Target: FAD assembly factor SdhE, from Alphaproteobacteria: MKNNNYKQKLIKKLKYRSIYSGSKESDFILSNFAKKNLNNLSISELESYEKFLTLGDVNIWNWVSKNETTPFFEDQNYVKFILLMRNN
Starting binder, a 91-residue minibinder: SPEYRRRLRAVRAVLERLEREVDRIERRYERGELSREEARRRSRRALDALADLAEEAFSLVDEEGTEEAQELADRVVAAYARVERILYELA

Every structure here is a computed model and every effect on binding is an estimate drawn from such models; none of it has been tested in the laboratory.

## Variant 1: A54R

Q: Would you be so kind as to tell me whether the A54R variant of this binder binds the target more tightly or more loosely than the running best, which for now is the starting design?

A: Much more loosely, by prediction, so the starting design stays in place. Binder residue Ala54 sits on helix 2 and makes no steady contact with the target. With Arg54 the model no longer settles on a trustworthy placement, so no new contacts can be read. One possible reason is size: a long, charged side chain replaces a very small one close to the interface.

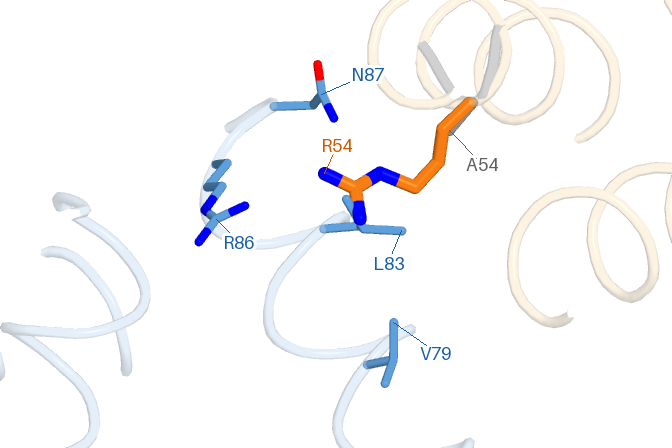
A54R laid onto the earlier design's pose, with the old side chain gray, the new one orange and target residues Val79, Leu83, Arg86 and Asn87 blue. Dashes in these pictures mark polar contacts in a single prediction; the text counts only contacts that most of the models share.

## Variant 2: Y80I

Q: Would one anticipate the Y80I variant to bind the target less well than the running best?

A: Yes, far weaker binding is predicted, and Tyr80 is kept. This binder residue lies on helix 3 and packs against Val79 and Leu83 of the target. Ile80 is modeled against the same two residues, so the list of contacts does not account for the large loss. What isoleucine lacks is the aromatic ring and its hydroxyl, and the position may depend on one or both.

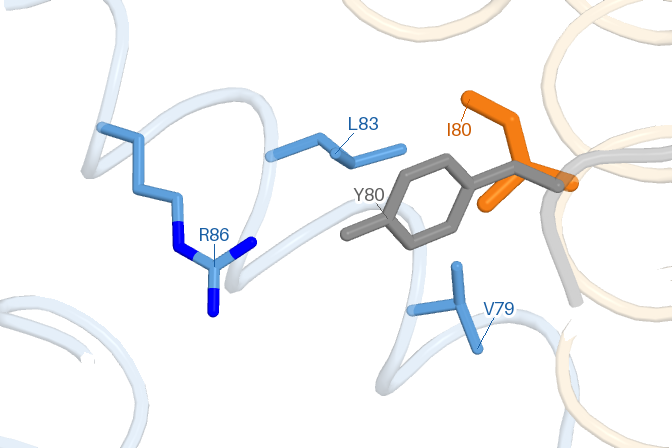
Y80I beside target residues Val79, Leu83 and Arg86.

## Variant 3: E84H

Q: Would you please tell me where the E84H variant stands relative to the running best in terms of binding the target?

A: Behind it, according to the prediction, so Glu84 remains. On helix 3 of the binder, Glu84 hydrogen-bonds to the target's Thr70. His84 gives up that bond and makes only faint contact with Thr70, Pro71, Phe72 and Val79. The likely cost is the lost hydrogen bond, which several glancing touches do not seem to repay.

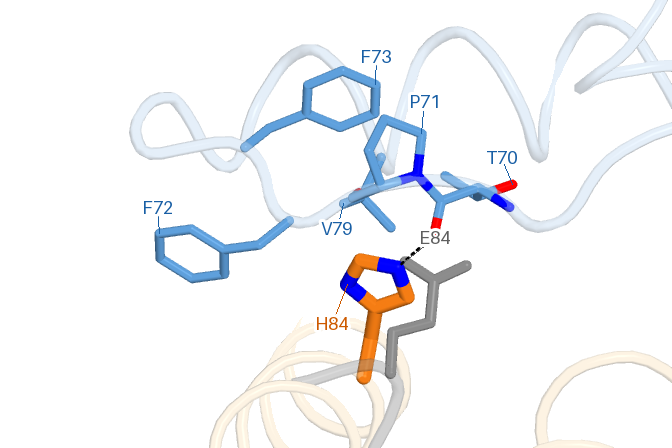
E84H beside target residues Thr70, Pro71, Phe72, Phe73 and Val79.

## Variant 4: Y80A

Q: Is the Y80A variant a weaker or stronger partner for the target?

A: Much weaker, it is predicted, and Tyr80 stays. The tyrosine's packing on the target's Val79 and Leu83 is what is at stake here. With Ala80 the model gives no dependable pose, so nothing can be said about contacts that might replace it. Alanine is probably too small to fill the space the tyrosine occupied.

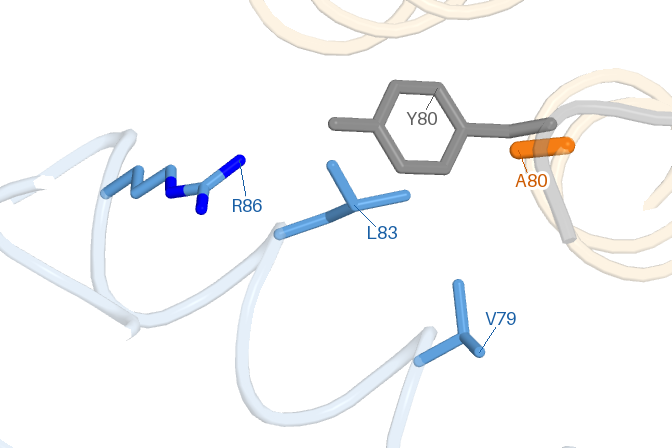
Y80A beside target residues Val79, Leu83 and Arg86.

## Variant 5: Y80F

Q: Does the Y80F variant of this binder bind the target more tightly or more loosely than the running best does?

A: More loosely, the model suggests, so the tyrosine is retained once more. Phe80 keeps the aromatic ring and still packs on the target's Val79 and Leu83, just as Tyr80 does. The change removes only the hydroxyl, which suggests that this group is worth something, although no contact listed for the running best shows what it does.

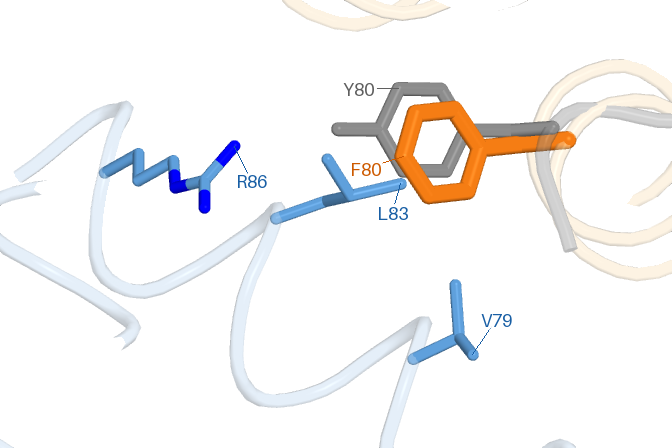
Y80F beside target residues Val79, Leu83 and Arg86.

## Variant 6: Y88H

Q: Would one anticipate the Y88H variant to bind less well than the running best?

A: No; better binding is predicted, and Y88H is carried forward as the new running best. Binder residue 88 is near the end of helix 3, where Tyr88 packs on the target's Phe72. His88 packs on the same phenylalanine. The contacts therefore do not explain the gain; at most, they show that a smaller, more polar aromatic side chain can hold this spot.

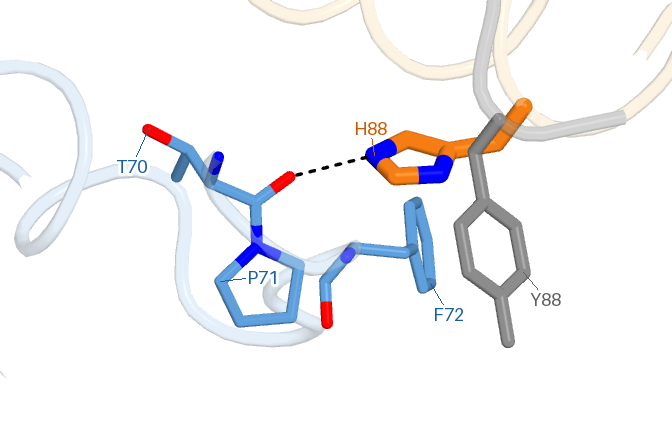
Y88H beside target residues Thr70, Pro71 and Phe72.

## Variant 7: E55Q/F58K/V77L

Q: Where does the E55Q/F58K/V77L variant stand relative to the running best in terms of binding the target?

A: Far behind it, by prediction, and none of the three changes is kept. In the running best, Glu55 on helix 2 packs on the target's Asn87, Phe58 on the same helix packs on Leu83, Leu84 and Asn87, and Val77 on helix 3 packs on Val79, Lys80 and Leu83. The variant has no reliable pose. Putting a charged lysine where a phenylalanine met two leucines is a plausible source of trouble, but the three changes came together and the blame cannot be divided.

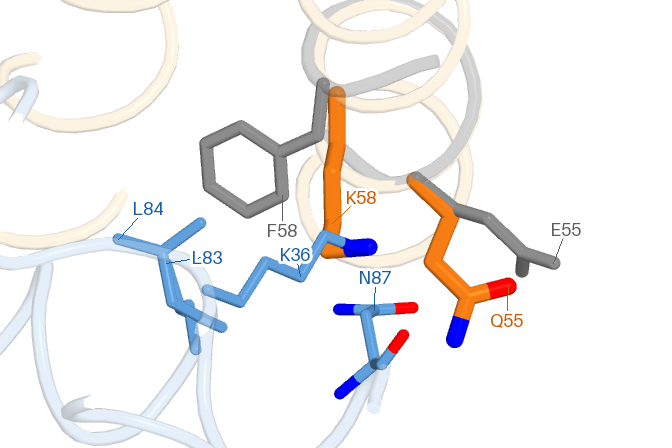
F58K and E55Q laid onto the earlier design's pose, beside target residues Lys36, Leu83, Leu84 and Asn87.

## Variant 8: V77I

Q: Is the V77I variant a weaker or stronger partner for the target?

A: Apparently neither; the two are predicted to bind about equally well, and the running best keeps Val77. The valine packs on the target's Val79, Lys80 and Leu83, while Ile77 is listed against Lys80 alone. Despite that shorter list, the estimate hardly moves, perhaps because isoleucine is just as nonpolar and only slightly larger.

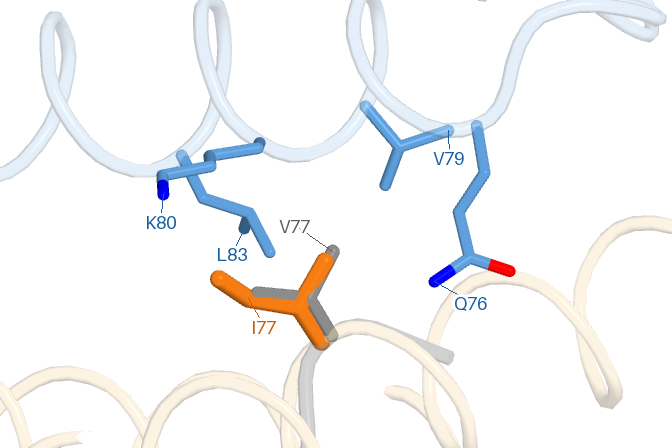
V77I beside target residues Gln76, Val79, Lys80 and Leu83.

## Variant 9: A81L/E84D/H88W

Q: Does the A81L/E84D/H88W variant bind the target more tightly or more loosely than the running best?

A: Much more loosely, as predicted, so all three changes are dropped. All three positions are on helix 3 of the binder. Ala81 packs on the target's Gln76 and Val79, Glu84 now only grazes Thr70 and Val79, and His88 packs on Phe72. No trustworthy pose emerges for the variant. Leucine and tryptophan are both bulkier than what they replace, so crowding is possible, but no single change can be singled out.

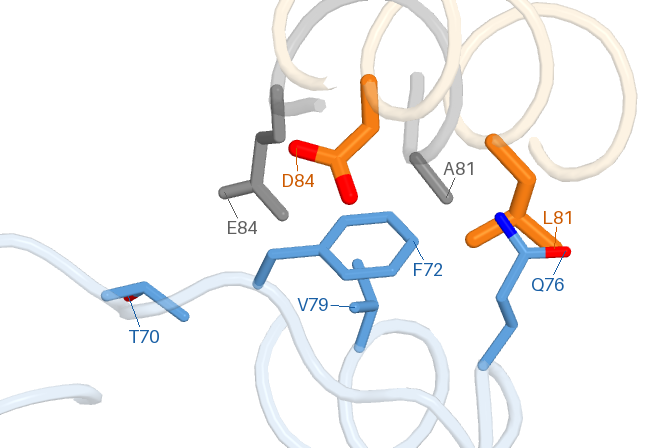
A81L and E84D beside target residues Thr70, Phe72, Gln76 and Val79.

## Variant 10: E84M

Q: Would one expect the E84M variant to bind the target less well than the running best?

A: No; tighter binding is predicted, and E84M joins Y88H in the new running best. Glu84 had only a faint touch on the target's Thr70 and Val79. Met84 packs properly on both. A flexible, uncharged side chain probably suits this patch better than an acid that no longer has a hydrogen bond to show for its charge.

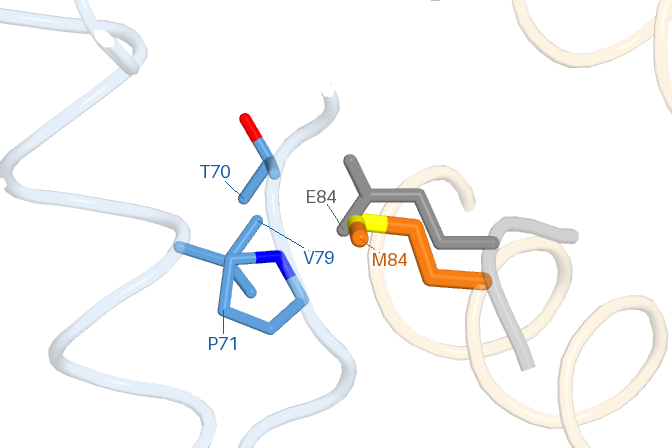
E84M beside target residues Thr70, Pro71 and Val79.

## Variant 11: D62V/A81H/H88D

Q: Could you tell me where the D62V/A81H/H88D variant stands relative to the running best?

A: Far behind, the prediction says, and the running best is unchanged. Asp62 on the binder's helix 2 forms a salt bridge with the target's Lys36; on helix 3, Ala81 packs on Gln76 and Val79, and His88 packs on Phe72. The variant's pose cannot be trusted. Valine has no charge with which to pair with Lys36, which may be part of the loss, but the other two changes may matter as much.

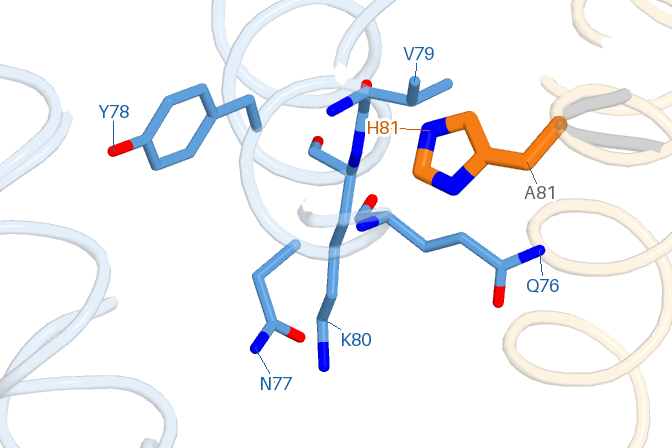
A81H laid onto the earlier design's pose, beside target residues Gln76, Asn77, Tyr78, Val79 and Lys80.

## Variant 12: A51D/E55Q/S59N

Q: Is the A51D/E55Q/S59N variant a weaker or stronger partner for the target?

A: Stronger, it is predicted, and all three changes enter the running best. They line helix 2 of the binder. Ala51 and Ser59 had no steady contact with the target, and Glu55 packed on Asn87. Now Asp51 forms salt bridges with Lys66 and Arg86. Gln55 packs on Arg86 and Asn87, hydrogen-bonds to Asn87, and also bonds to the backbone of Leu83 and Asn87. Asn59 hydrogen-bonds to Asn87 as well.

Elsewhere, the binder's Tyr80 gains a hydrogen bond to Arg86, while Met84 loses its packing on Val79. The added polar and charged pairings are a reasonable explanation for the gain, though the shares of the three changes cannot be separated.

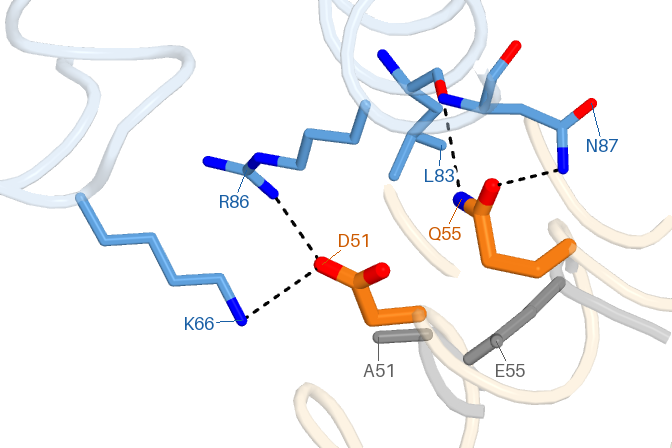
E55Q and A51D beside target residues Lys66, Leu83, Arg86 and Asn87.

## Variant 13: A78V/Y80R/R85H

Q: Does the A78V/Y80R/R85H variant bind the target more tightly or more loosely than the running best?

A: Much more loosely, by prediction; the running best stands. On the binder's helix 3, Ala78 lightly touches the target's Gln76, Tyr80 packs on Val79 and Leu83 and hydrogen-bonds to Arg86, and Arg85 packs on Phe72. The model offers no dependable pose for the variant. Arg80 would bring a positive charge towards the target's own Arg86, a likely penalty, but the combination hides how much each change costs.

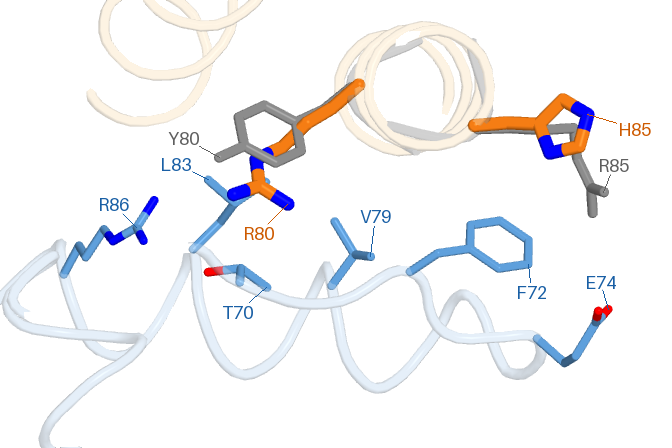
Y80R and R85H laid onto the earlier design's pose, beside target residues Thr70, Phe72, Glu74, Val79, Leu83 and Arg86.

## Variant 14: V77E

Q: Would one anticipate weaker binding from the V77E variant than from the running best?

A: Yes, far weaker binding is predicted, so Val77 remains. In the current running best this helix 3 residue packs on the target's Lys80. A glutamate might be expected to attract that lysine, yet the model finds no reliable pose. Placing a charge where a nonpolar side chain was packed probably costs more than the attraction returns.

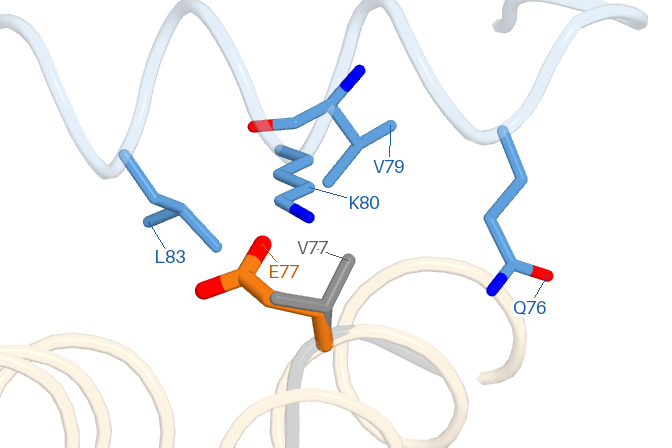
V77E laid onto the earlier design's pose, beside target residues Gln76, Val79, Lys80 and Leu83.

## Variant 15: V77A/Y80F/M84F

Q: Where does the V77A/Y80F/M84F variant stand relative to the running best in terms of binding the target?

A: Far behind, according to the prediction, and nothing is carried forward. In the running best, the binder's Val77 packs on the target's Lys80, Tyr80 packs on Val79 and Leu83 and hydrogen-bonds to Arg86, and Met84 packs on Thr70. The variant has no trustworthy pose. Phe80 cannot make the tyrosine's hydrogen bond, which may contribute, but the effects of the three changes remain tangled.

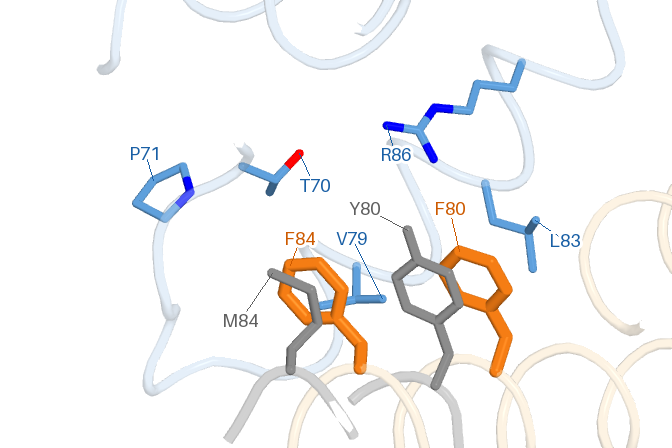
M84F and Y80F beside target residues Thr70, Pro71, Val79, Leu83 and Arg86.

## Variant 16: V77A

Q: Is the V77A variant a weaker or stronger partner for the target?

A: Weaker, it is predicted, and Val77 is kept. Ala77 still packs on the target's Lys80, as the valine does, so the contact itself survives. The smaller side chain offers less nonpolar surface, which probably explains the loss.

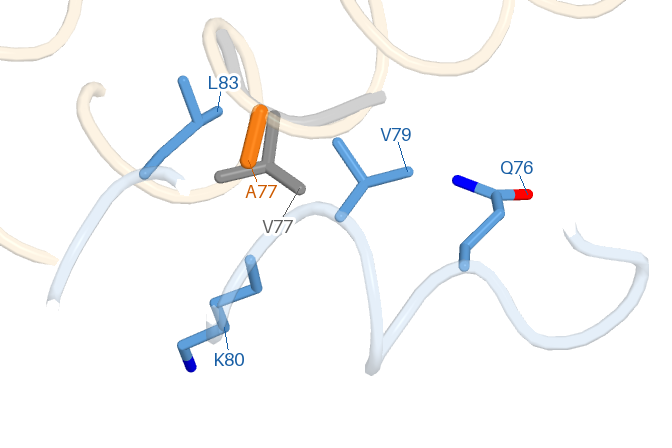
V77A beside target residues Gln76, Val79, Lys80 and Leu83.

## The final design

The overall best is the A51D/E55Q/S59N variant, which also carries Y88H and E84M. It is predicted to bind far better than the starting design.

Final binder: SPEYRRRLRAVRAVLERLEREVDRIERRYERGELSREEARRRSRRALDALDDLAQEAFNLVDEEGTEEAQELADRVVAAYARVMRILHELA

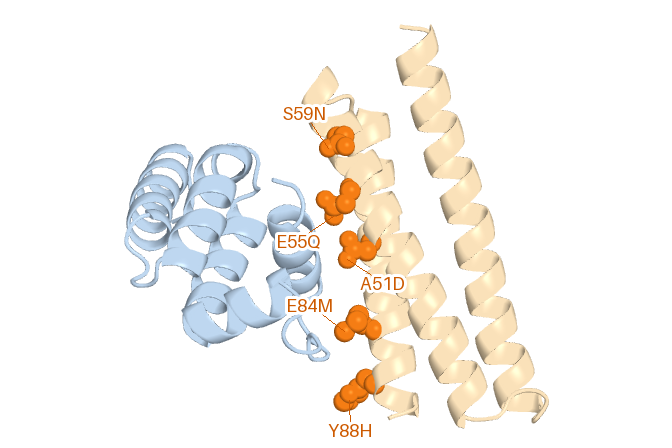
The whole final complex, with the target pale blue, the binder pale orange and the side chains that differ from the start shown as orange spheres.

## What this target wants from a binder

The predictions favor a mostly nonpolar center with polar and charged partners around it. On helix 3, position 80 is the most clearly tested: tyrosine is preferred, phenylalanine is worse, and isoleucine and alanine are much worse. Position 77 calls for a medium-sized nonpolar side chain. Valine and isoleucine are about equal, alanine is weaker, and glutamate is to be avoided.

Position 84, near the target's Thr70, favors methionine over glutamate, while histidine did worse than glutamate. At position 88, against Phe72, histidine is preferred to tyrosine. Tryptophan and aspartate there appeared only in failing combinations, so their own effects are unknown. The same caution covers replacements for Ala81 and Arg85, which pack on Gln76 and Val79 and on Phe72 respectively.

On helix 2, Asp51, Gln55 and Asn59 together supply partners for the target's Lys66, Arg86 and Asn87. They are best treated as a set, since none was tried alone in that setting. Phe58 against Leu83 and Leu84, and Asp62 against Lys36, look worth keeping, though each was changed only alongside others. An arginine at position 54 is best avoided.